The binder covers a largely hydrophobic surface of helices and loops on the flavin prenyltransferase UbiX from Methanocaldococcus jannaschii. Exposed backbone groups and a few polar and charged side chains also offer hydrogen bonds there.

Target sequence: MKIIVCITGASGVIYAKRLLEVLKDRAEVNLIISNSAKKIIKEELDIDWKEIKKLATDYYENDDFFSPLASGSNKFDAVVVVPCSMKTLSAIANGYSANLIVRVCDIALKERRKLIIMPREMPFNSIHLENMLKLSNLGAIVMPPIPAFYNKPKNVNDIINFVVGRVLDILGIDNSLFKRWGTV

Starting minibinder, 66 residues: SNEEKIQLIFDLGLSGIGEITKEELKEEYEALMANPDFDPEDKRMIRLIYELALVQMDKLGPIFNQ

Predicted complex (target, then binder):
Amino acid sequence: MKIIVCITGASGVIYAKRLLEVLKDRAEVNLIISNSAKKIIKEELDIDWKEIKKLATDYYENDDFFSPLASGSNKFDAVVVVPCSMKTLSAIANGYSANLIVRVCDIALKERRKLIIMPREMPFNSIHLENMLKLSNLGAIVMPPIPAFYNKPKNVNDIINFVVGRVLDILGIDNSLFKRWGTV
Amino acid sequence: SNEEKIQLIFDLGLSGIGEITKEELKEEYEALMANPDFDPEDKRMIRLIYELALVQMDKLGPIFNQ
């Protein structure tokens, strides 16, 4: 399975780090990190973004339009945008292909490949919700990083594992990161 | 607050997929739309959240429901 993981400038880069950790040795991962996301990785995780890069199979710069990823002939199974900033959400929803992240999302929509978007903002406004609904109607999976209450998370890791585990379920990757509804 | 109630239906609709039904979500939606304290912009947001949740339930329900 070949997955493109895109990290954009919103709170919640820990979800991306955890996703990359659990995908290691389970999928071929091509990683794109926006310049604003590199700063947030330092601010939220207190590590250099190059530590995140090491978790992926290959890394590509967001401004590299000559990347193999920019071609519709590039074969991939899914794109995951985690977290997705409102800037990136808007660009995807309106076909404004200004960088490699938005380009690979556009390819996923055109080719009917799996596109998972994890929008993060608080509070949302009507513009944000309209963009989410538009993308959902175009075939994207809109899955904000919200924990479920039924599993009674005891710590931050339980919250992170729930969110990431649901992404793995959508990708069709077997996992036991969280307790599923009705299983005990 | 009204923001907290709007955030709650967003969380319920988007994180509750696989554990709540469309009927249960509709009940929450209708209760919020009947609340006179919400202005037209709040009701627009609640409607957009409800529509988004319904579309996502159709996509993700089969995956999360076993």

All structures and effects on binding described here are computed predictions, not measurements.

Residues numbered above 120 belong to the target, and all others named are the binder's. The binder meets the target through helix 1, the loop after it, and helix 3. Each round modifies the best design so far and is compared with it.

## Round 1: E51K+L52I

In helix 3, Glu51 rests against the target's Leu133, and Leu52 against Met132 and Leu133. Changing both is predicted to leave binding about the same, so the starting design stays. Lys51 still touches Leu133 and Ile52 adds Leu129, but the salt bridge from Arg44 to Glu130 disappears. Gains and losses may cancel.

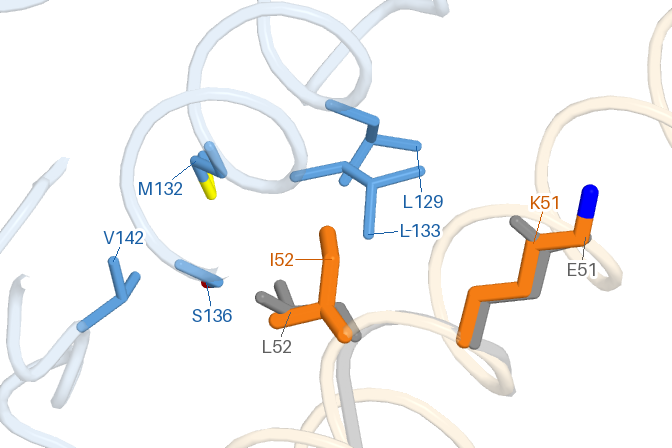
L52I and E51K, with old side chains gray, new ones orange, and target residues including Leu129, Met132 and Leu133 blue. These views use one predicted model apiece and draw its polar contacts as dashes; the text counts only contacts that most of the models share.

## Round 2: D11W+S15Y+M45Y+L52Q

Asp11 and Ser15 touch Ile146, Met45 lies across Asn125, Ser126 and Leu129, and Leu52 meets Met132 and Leu133. The set is predicted to destabilize the complex severely, and the binder cannot be placed reliably. Three bulky aromatics and a polar group on a hydrophobic patch may spoil the fit.

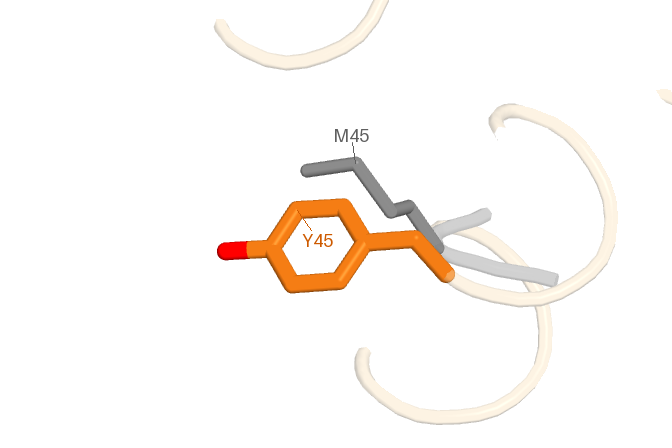
M45Y, with the earlier binder superimposed on the new pose.

## Round 3: I17W

The loop residue Ile17 hydrogen-bonds through its backbone to the target's Arg166. Tryptophan makes little difference to predicted binding and is not kept. It lies against Met143 and Arg166 without that bond, apparently an even trade.

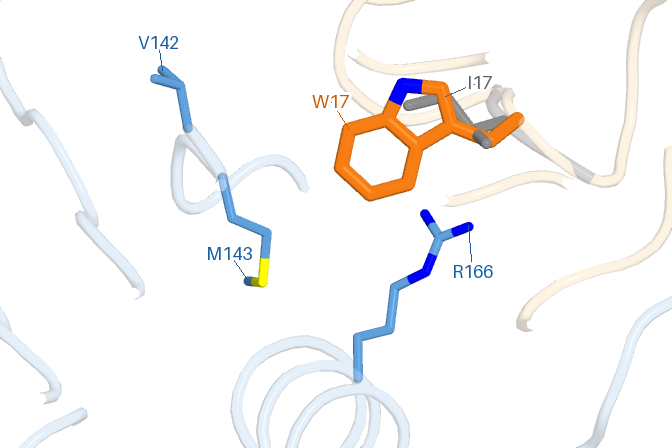
I17W beside the target's Val142, Met143 and Arg166.

## Round 4: F10Y+M45Q

Phe10 sits among Phe124, Leu129, Met132, Pro144 and Ile146, while Met45 spans Asn125, Ser126 and Leu129. This pair is predicted to diminish binding. Tyr10 loses Met132, and Gln45 retains only Leu129. Both add polarity near hydrophobic surface, a plausible cost, though their effects cannot be separated here.

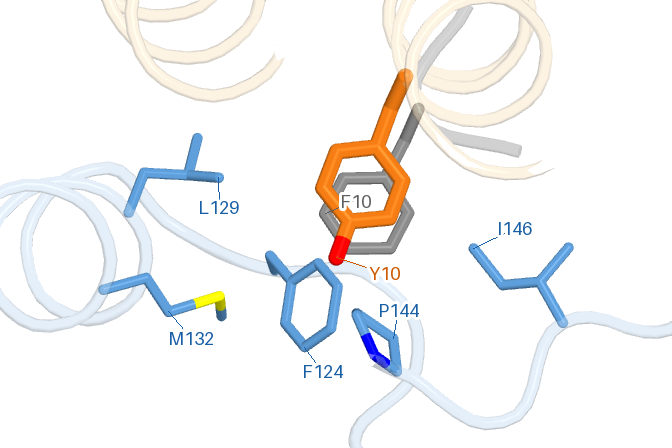
F10Y among the target's Phe124, Leu129, Met132, Pro144 and Ile146.

## Round 5: E3L+L60Y

Glu3 only grazes Pro123, whereas Leu60 nestles against Ile141 and Ile170. Predicted stability hardly moves, and neither change is adopted. Leu3 makes no lasting contact. Tyr60 preserves the packing and bonds to the Val142 backbone, a gain perhaps offset by Lys59 losing its bond to Ala140.

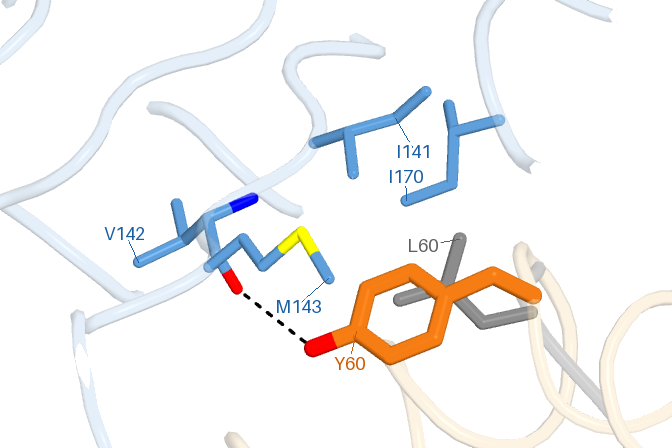
L60Y near the target's Ile141, Val142 and Ile170.

## Round 6: L14M+V55M

Leu14 in helix 1 touches Pro144, and Val55 in helix 3 touches Ser136. The two methionines are predicted to destabilize the complex. They reach further, to Ile146 and Asn137 respectively, but Ile17 loses its bond to Arg166 and Glu19 leaves Tyr150. Longer side chains may unsettle the binder's loop.

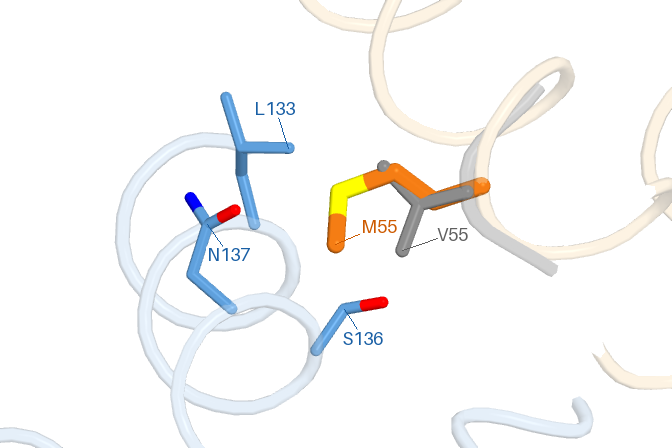
V55M beside the target's Leu133, Ser136 and Asn137.

## Round 7: M45H

Met45, in helix 3, stretches over Asn125, Ser126 and Leu129. Histidine alone is predicted to diminish binding sharply. It bonds to the Phe124 backbone but gives up Ser126, and the Ile17 bond to Arg166 also goes. A rigid, polar ring probably follows this surface less well than flexible methionine.

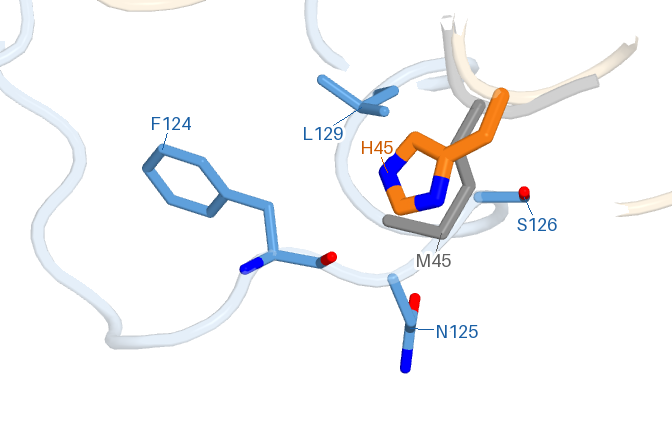
M45H with the target's Phe124, Asn125, Ser126 and Leu129.

## Round 8: L52I

Leu52, against Met132 and Leu133, now changes by itself. Isoleucine is predicted to boost binding slightly, making this the best design so far. It adds Leu129, while Glu19 gains a hydrogen bond to Tyr150 and a salt bridge to Arg166, and Gln56 bonds to the Ala140 backbone. Branching closer to the main chain may fit this hydrophobic patch more snugly.

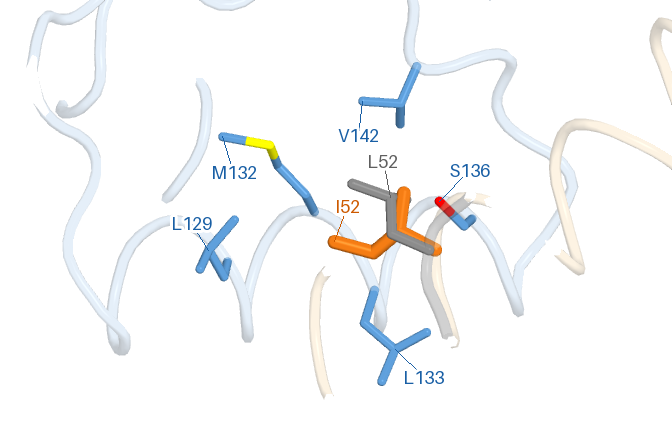
L52I facing the target's Leu129, Met132 and Leu133.

## Round 9: Q7D+E19F

Gln7 touches Met122, and Glu19 lies against Tyr150 and Trp181 while pairing with Arg166. Together the changes are predicted to destabilize the complex greatly, leaving no dependable pose. A new charge near Met122 or the loss of the glutamate's polar bonds could contribute, but neither is tested alone.

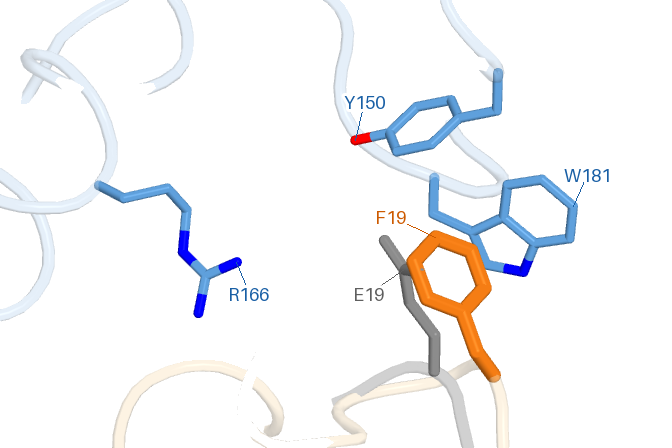
E19F with the target's Tyr150, Arg166 and Trp181.

## Round 10: M45Q

Met45 still covers Asn125, Ser126 and Leu129. On its own, glutamine is predicted to diminish binding. It loses Asn125, and Ser15, Ile17 and Glu19 all lose their polar links to Arg166. Since glutamine is similar in length, methionine's nonpolar character seems to be what matters.

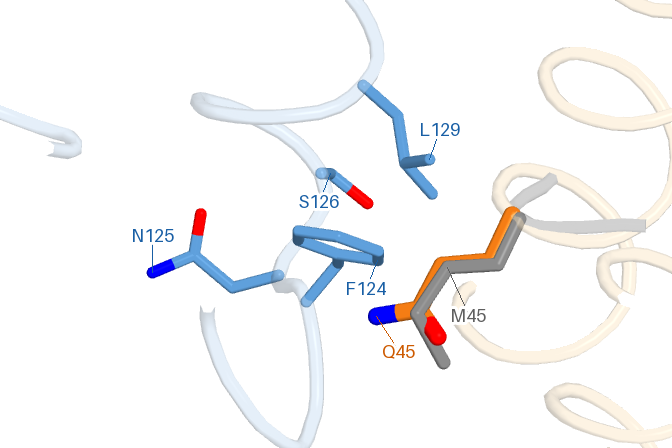
M45Q near the target's Asn125, Ser126 and Leu129.

## Round 11: D11E+E19F+P40E+K59I

Asp11 touches Ile146, Glu19 meets Tyr150, Arg166 and Trp181, and Pro40 has no regular partner. Lys59 lies on Gly139 and bonds to the Ser136 backbone. The combination is predicted to destabilize the complex.

Glu11 keeps Ile146, Glu40 stays free, and Phe19 sits among Tyr150, Phe162 and Trp181. Ile59 adds Ile141, but its side chain cannot donate a hydrogen bond. That loss, along with Phe10 slipping off Leu129 and Ile146, may outweigh the new packing.

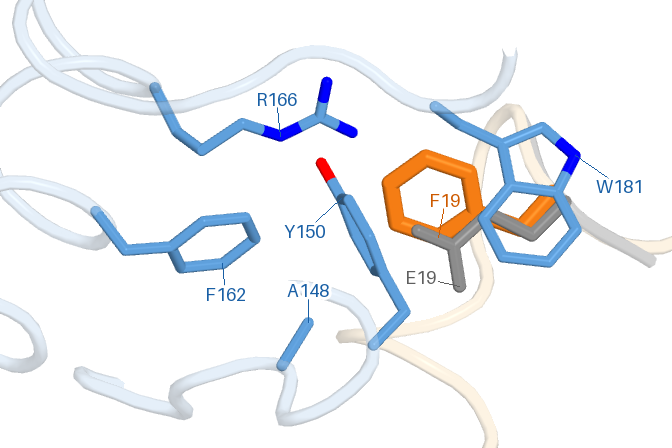
E19F among the target's Tyr150, Phe162, Arg166 and Trp181.

## Round 12: F10L+E41L+Q56L+K59Y

Phe10 occupies the patch around Phe124 and Pro144. Glu41 hydrogen-bonds to Ser126, Gln56 to Ser136 and the backbone of Ala140 and Val142, and Lys59 to the Ser136 backbone. Replacing all four is predicted to diminish binding drastically, and no trustworthy arrangement emerges. Shrinking an aromatic anchor while replacing these bonding groups probably removes too much of what positions the binder.

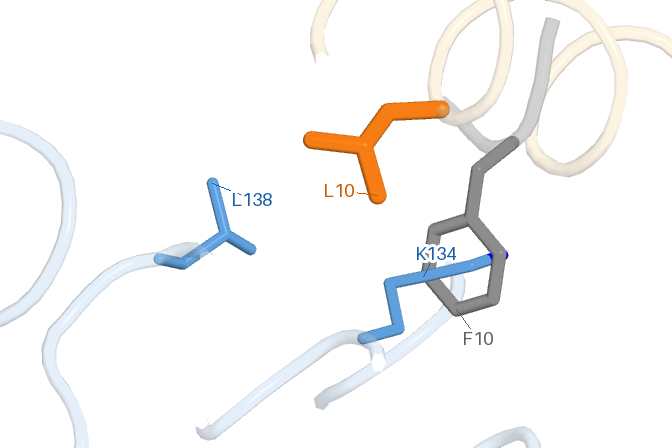
F10L, with the earlier binder superimposed on the new pose, near the target's Lys134 and Leu138.

## Round 13: E41Y+R44N+M45N+E51I

Glu41 and Arg44 bond to Ser126, Arg44 also pairs with Glu130, Met45 covers the surface around Leu129, and Glu51 touches Leu133. These changes are predicted to destabilize the complex profoundly, and the new contacts are too uncertain to read. Helix 3 plausibly loses both charge pairing and packing along the target helix.

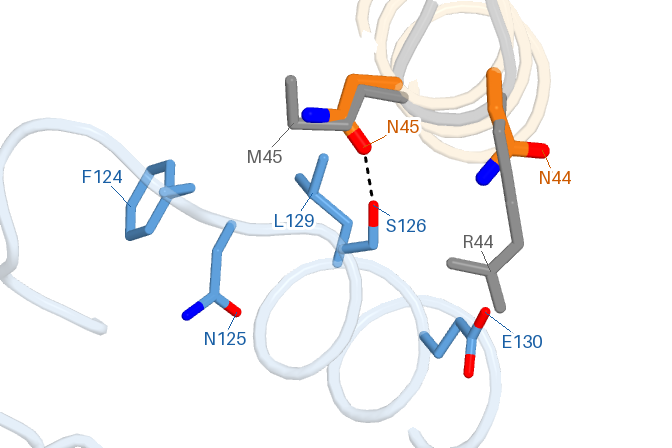
M45N and R44N with the target's Ser126, Leu129 and Glu130.

## Round 14: Q7Y+S15F+E41Q+L60M

Gln7 touches Met122, Ser15 meets Ile146 and Arg166, Glu41 bonds to Ser126, and Leu60 contacts Ile141 and Ile170. The four changes are predicted to diminish binding.

Tyr7 adds Pro123 and a bond to the Phe124 backbone, Phe15 spreads from Met143 to Ile146, and Met60 keeps leucine's partners. However, Gln41 lets go of the target, and the loop loses hydrogen bonds to Arg166 and Tyr150. Extra aromatic contact apparently does not repay those losses.

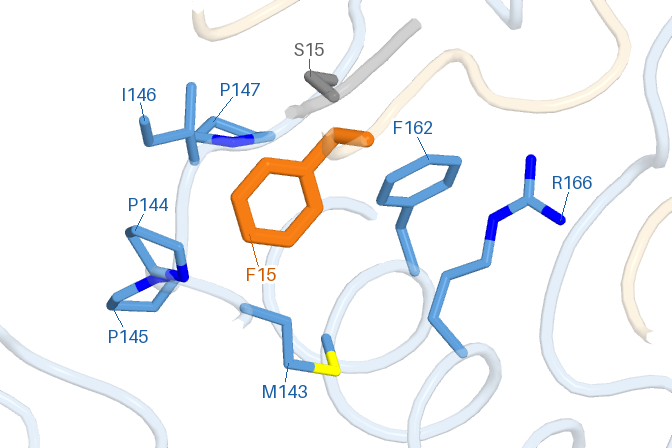
S15F along the target's Met143, Pro144, Pro145 and Ile146.

## Round 15: E51L

Glu51 leans on Leu133 alone. Leucine here is predicted to destabilize the complex strongly. It still touches Leu133, while Gln7 leaves Met122 and Gln56 loses its bond to Ala140. These modest shifts do not explain so large an effect.

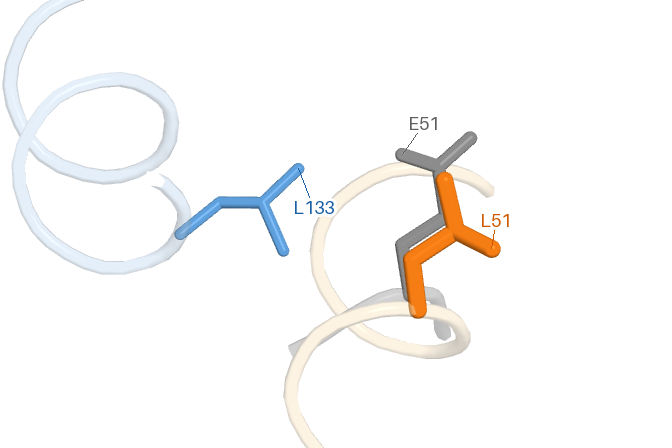
E51L beside the target's Leu133.

## Round 16: E19F+V55I

Glu19 contacts Tyr150 and Trp181 and forms a salt bridge with Arg166, and Val55 rests on Ser136. This pair is predicted to boost binding, and both changes join L52I in the best design so far.

Phe19 trades the polar bonds for a place among Tyr150, Phe162 and Trp181. Ile55 stays on Ser136, and Phe10 picks up Met132. Aromatic packing is a likely benefit, but Ile55 may share the credit, and E19F also appeared in the unfavorable combinations of rounds 9 and 11.

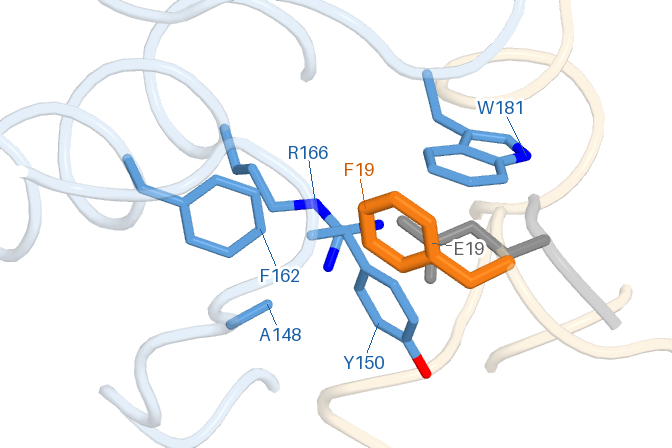
E19F with the target's Ala148, Tyr150, Phe162 and Trp181.

## Round 17: R44K+Q56M

Arg44 bonds to Ser126 and Glu130, while Gln56 ties together Ser136, Ala140 and Val142. The substitutions are predicted to diminish binding steeply, with the binder's position left unresolved. Methionine cannot reproduce the amide's hydrogen bonds, and lysine keeps arginine's charge without its bonding geometry, so either could be responsible.

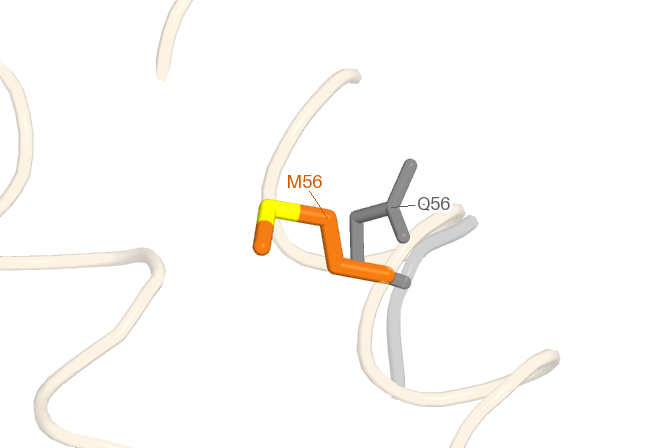
Q56M, with the earlier binder superimposed on the new pose.

## Round 18: L12K+D39N+E51K+K59R

Leu12 and Asp39 have no consistent target partners. Glu51 touches Leu133, and Lys59 lies on Gly139 and bonds to the backbone of Ser136 and Ala140. The set is predicted to stabilize the complex, so all four changes are carried forward.

Arg59 keeps lysine's contacts and adds Ile141, Lys51 stays on Leu133, and Lys12 and Asn39 remain off the interface. Arginine's broad tip may help by packing as well as bonding, though the binder's more positive charge could also matter.

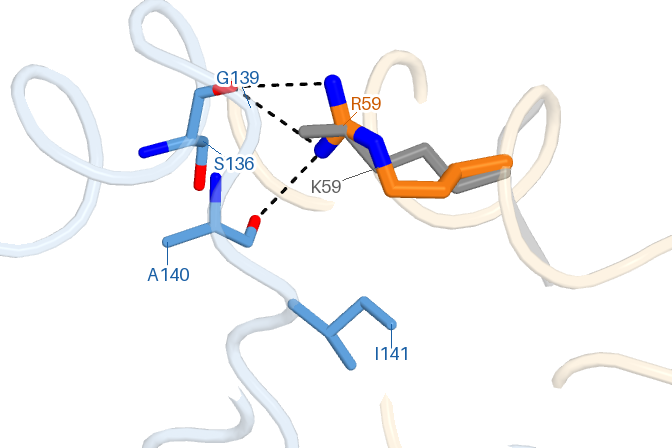
K59R beside the target's Ser136, Gly139, Ala140 and Ile141.

## Round 19: I20M+D37S+M45Q+I55V

Ile20 touches Tyr150, Asp37 has no stable contact, Met45 covers Phe124, Asn125, Ser126 and Leu129, and Ile55 meets Ser136. Predicted to diminish binding, these changes are dropped. Met20 leaves Tyr150 and Gln45 holds only Leu129, while Ser37 stays free and Val55 keeps Ser136. Given round 10, losing Met45 probably contributes.

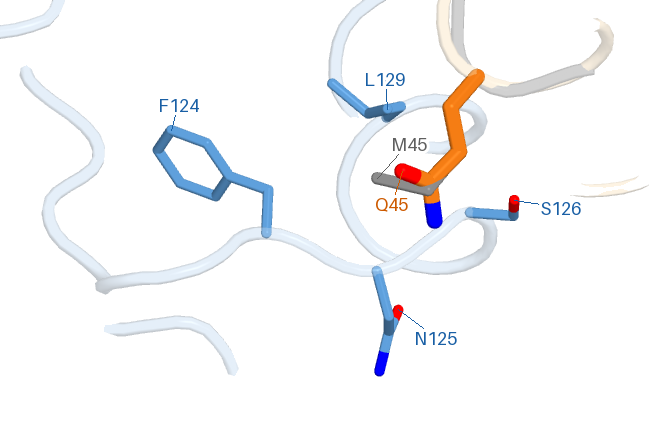
M45Q with the target's Phe124, Asn125, Ser126 and Leu129.

## The resulting design and what the target favors

The best design overall comes from round 18 and carries L12K+E19F+D39N+E51K+L52I+V55I+K59R. Together these changes are predicted to boost binding greatly over the start, with a confidently modelled interface.

Final sequence: SNEEKIQLIFDKGLSGIGFITKEELKEEYEALMANPDFNPEDKRMIRLIYKIALIQMDRLGPIFNQ

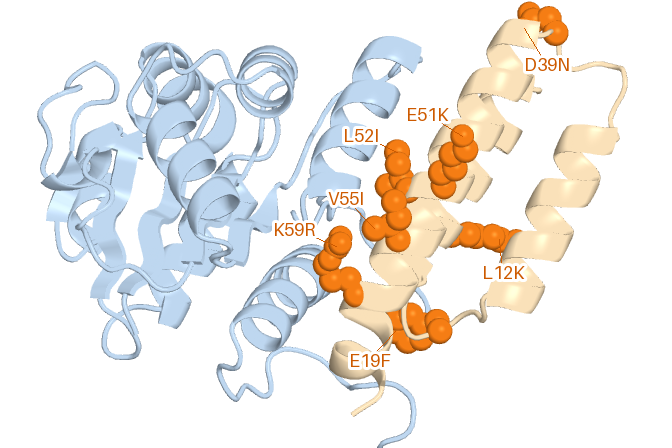
The whole final complex, with the target pale blue, the binder pale orange, and side chains that differ from the start as orange spheres.

The predictions favor a hydrophobic center on the binder: Phe10 between the target's Phe124 and Pro144, flexible Met45 with Leu48, Ile49 and Ile52 around Leu129, and Leu60, Ile63 and Phe64 around Ile170. Phenylalanine at 19 suits the aromatic cluster of Tyr150, Phe162 and Trp181, at least alongside Ile55.

Around that center, they favor precise polar partners: Glu41 and Arg44 for the target's Ser126 and Glu130, Gln56 and a basic residue at 59 for the exposed backbone from Ser136 to Val142, and a binder backbone at 15 and 17 that can bond to Arg166. Position 51 accepts either glutamate or lysine.

They disfavor polar replacements for Met45, leucine at 51, and combinations that strip out these hydrogen bonds, even when larger side chains touch more of the target.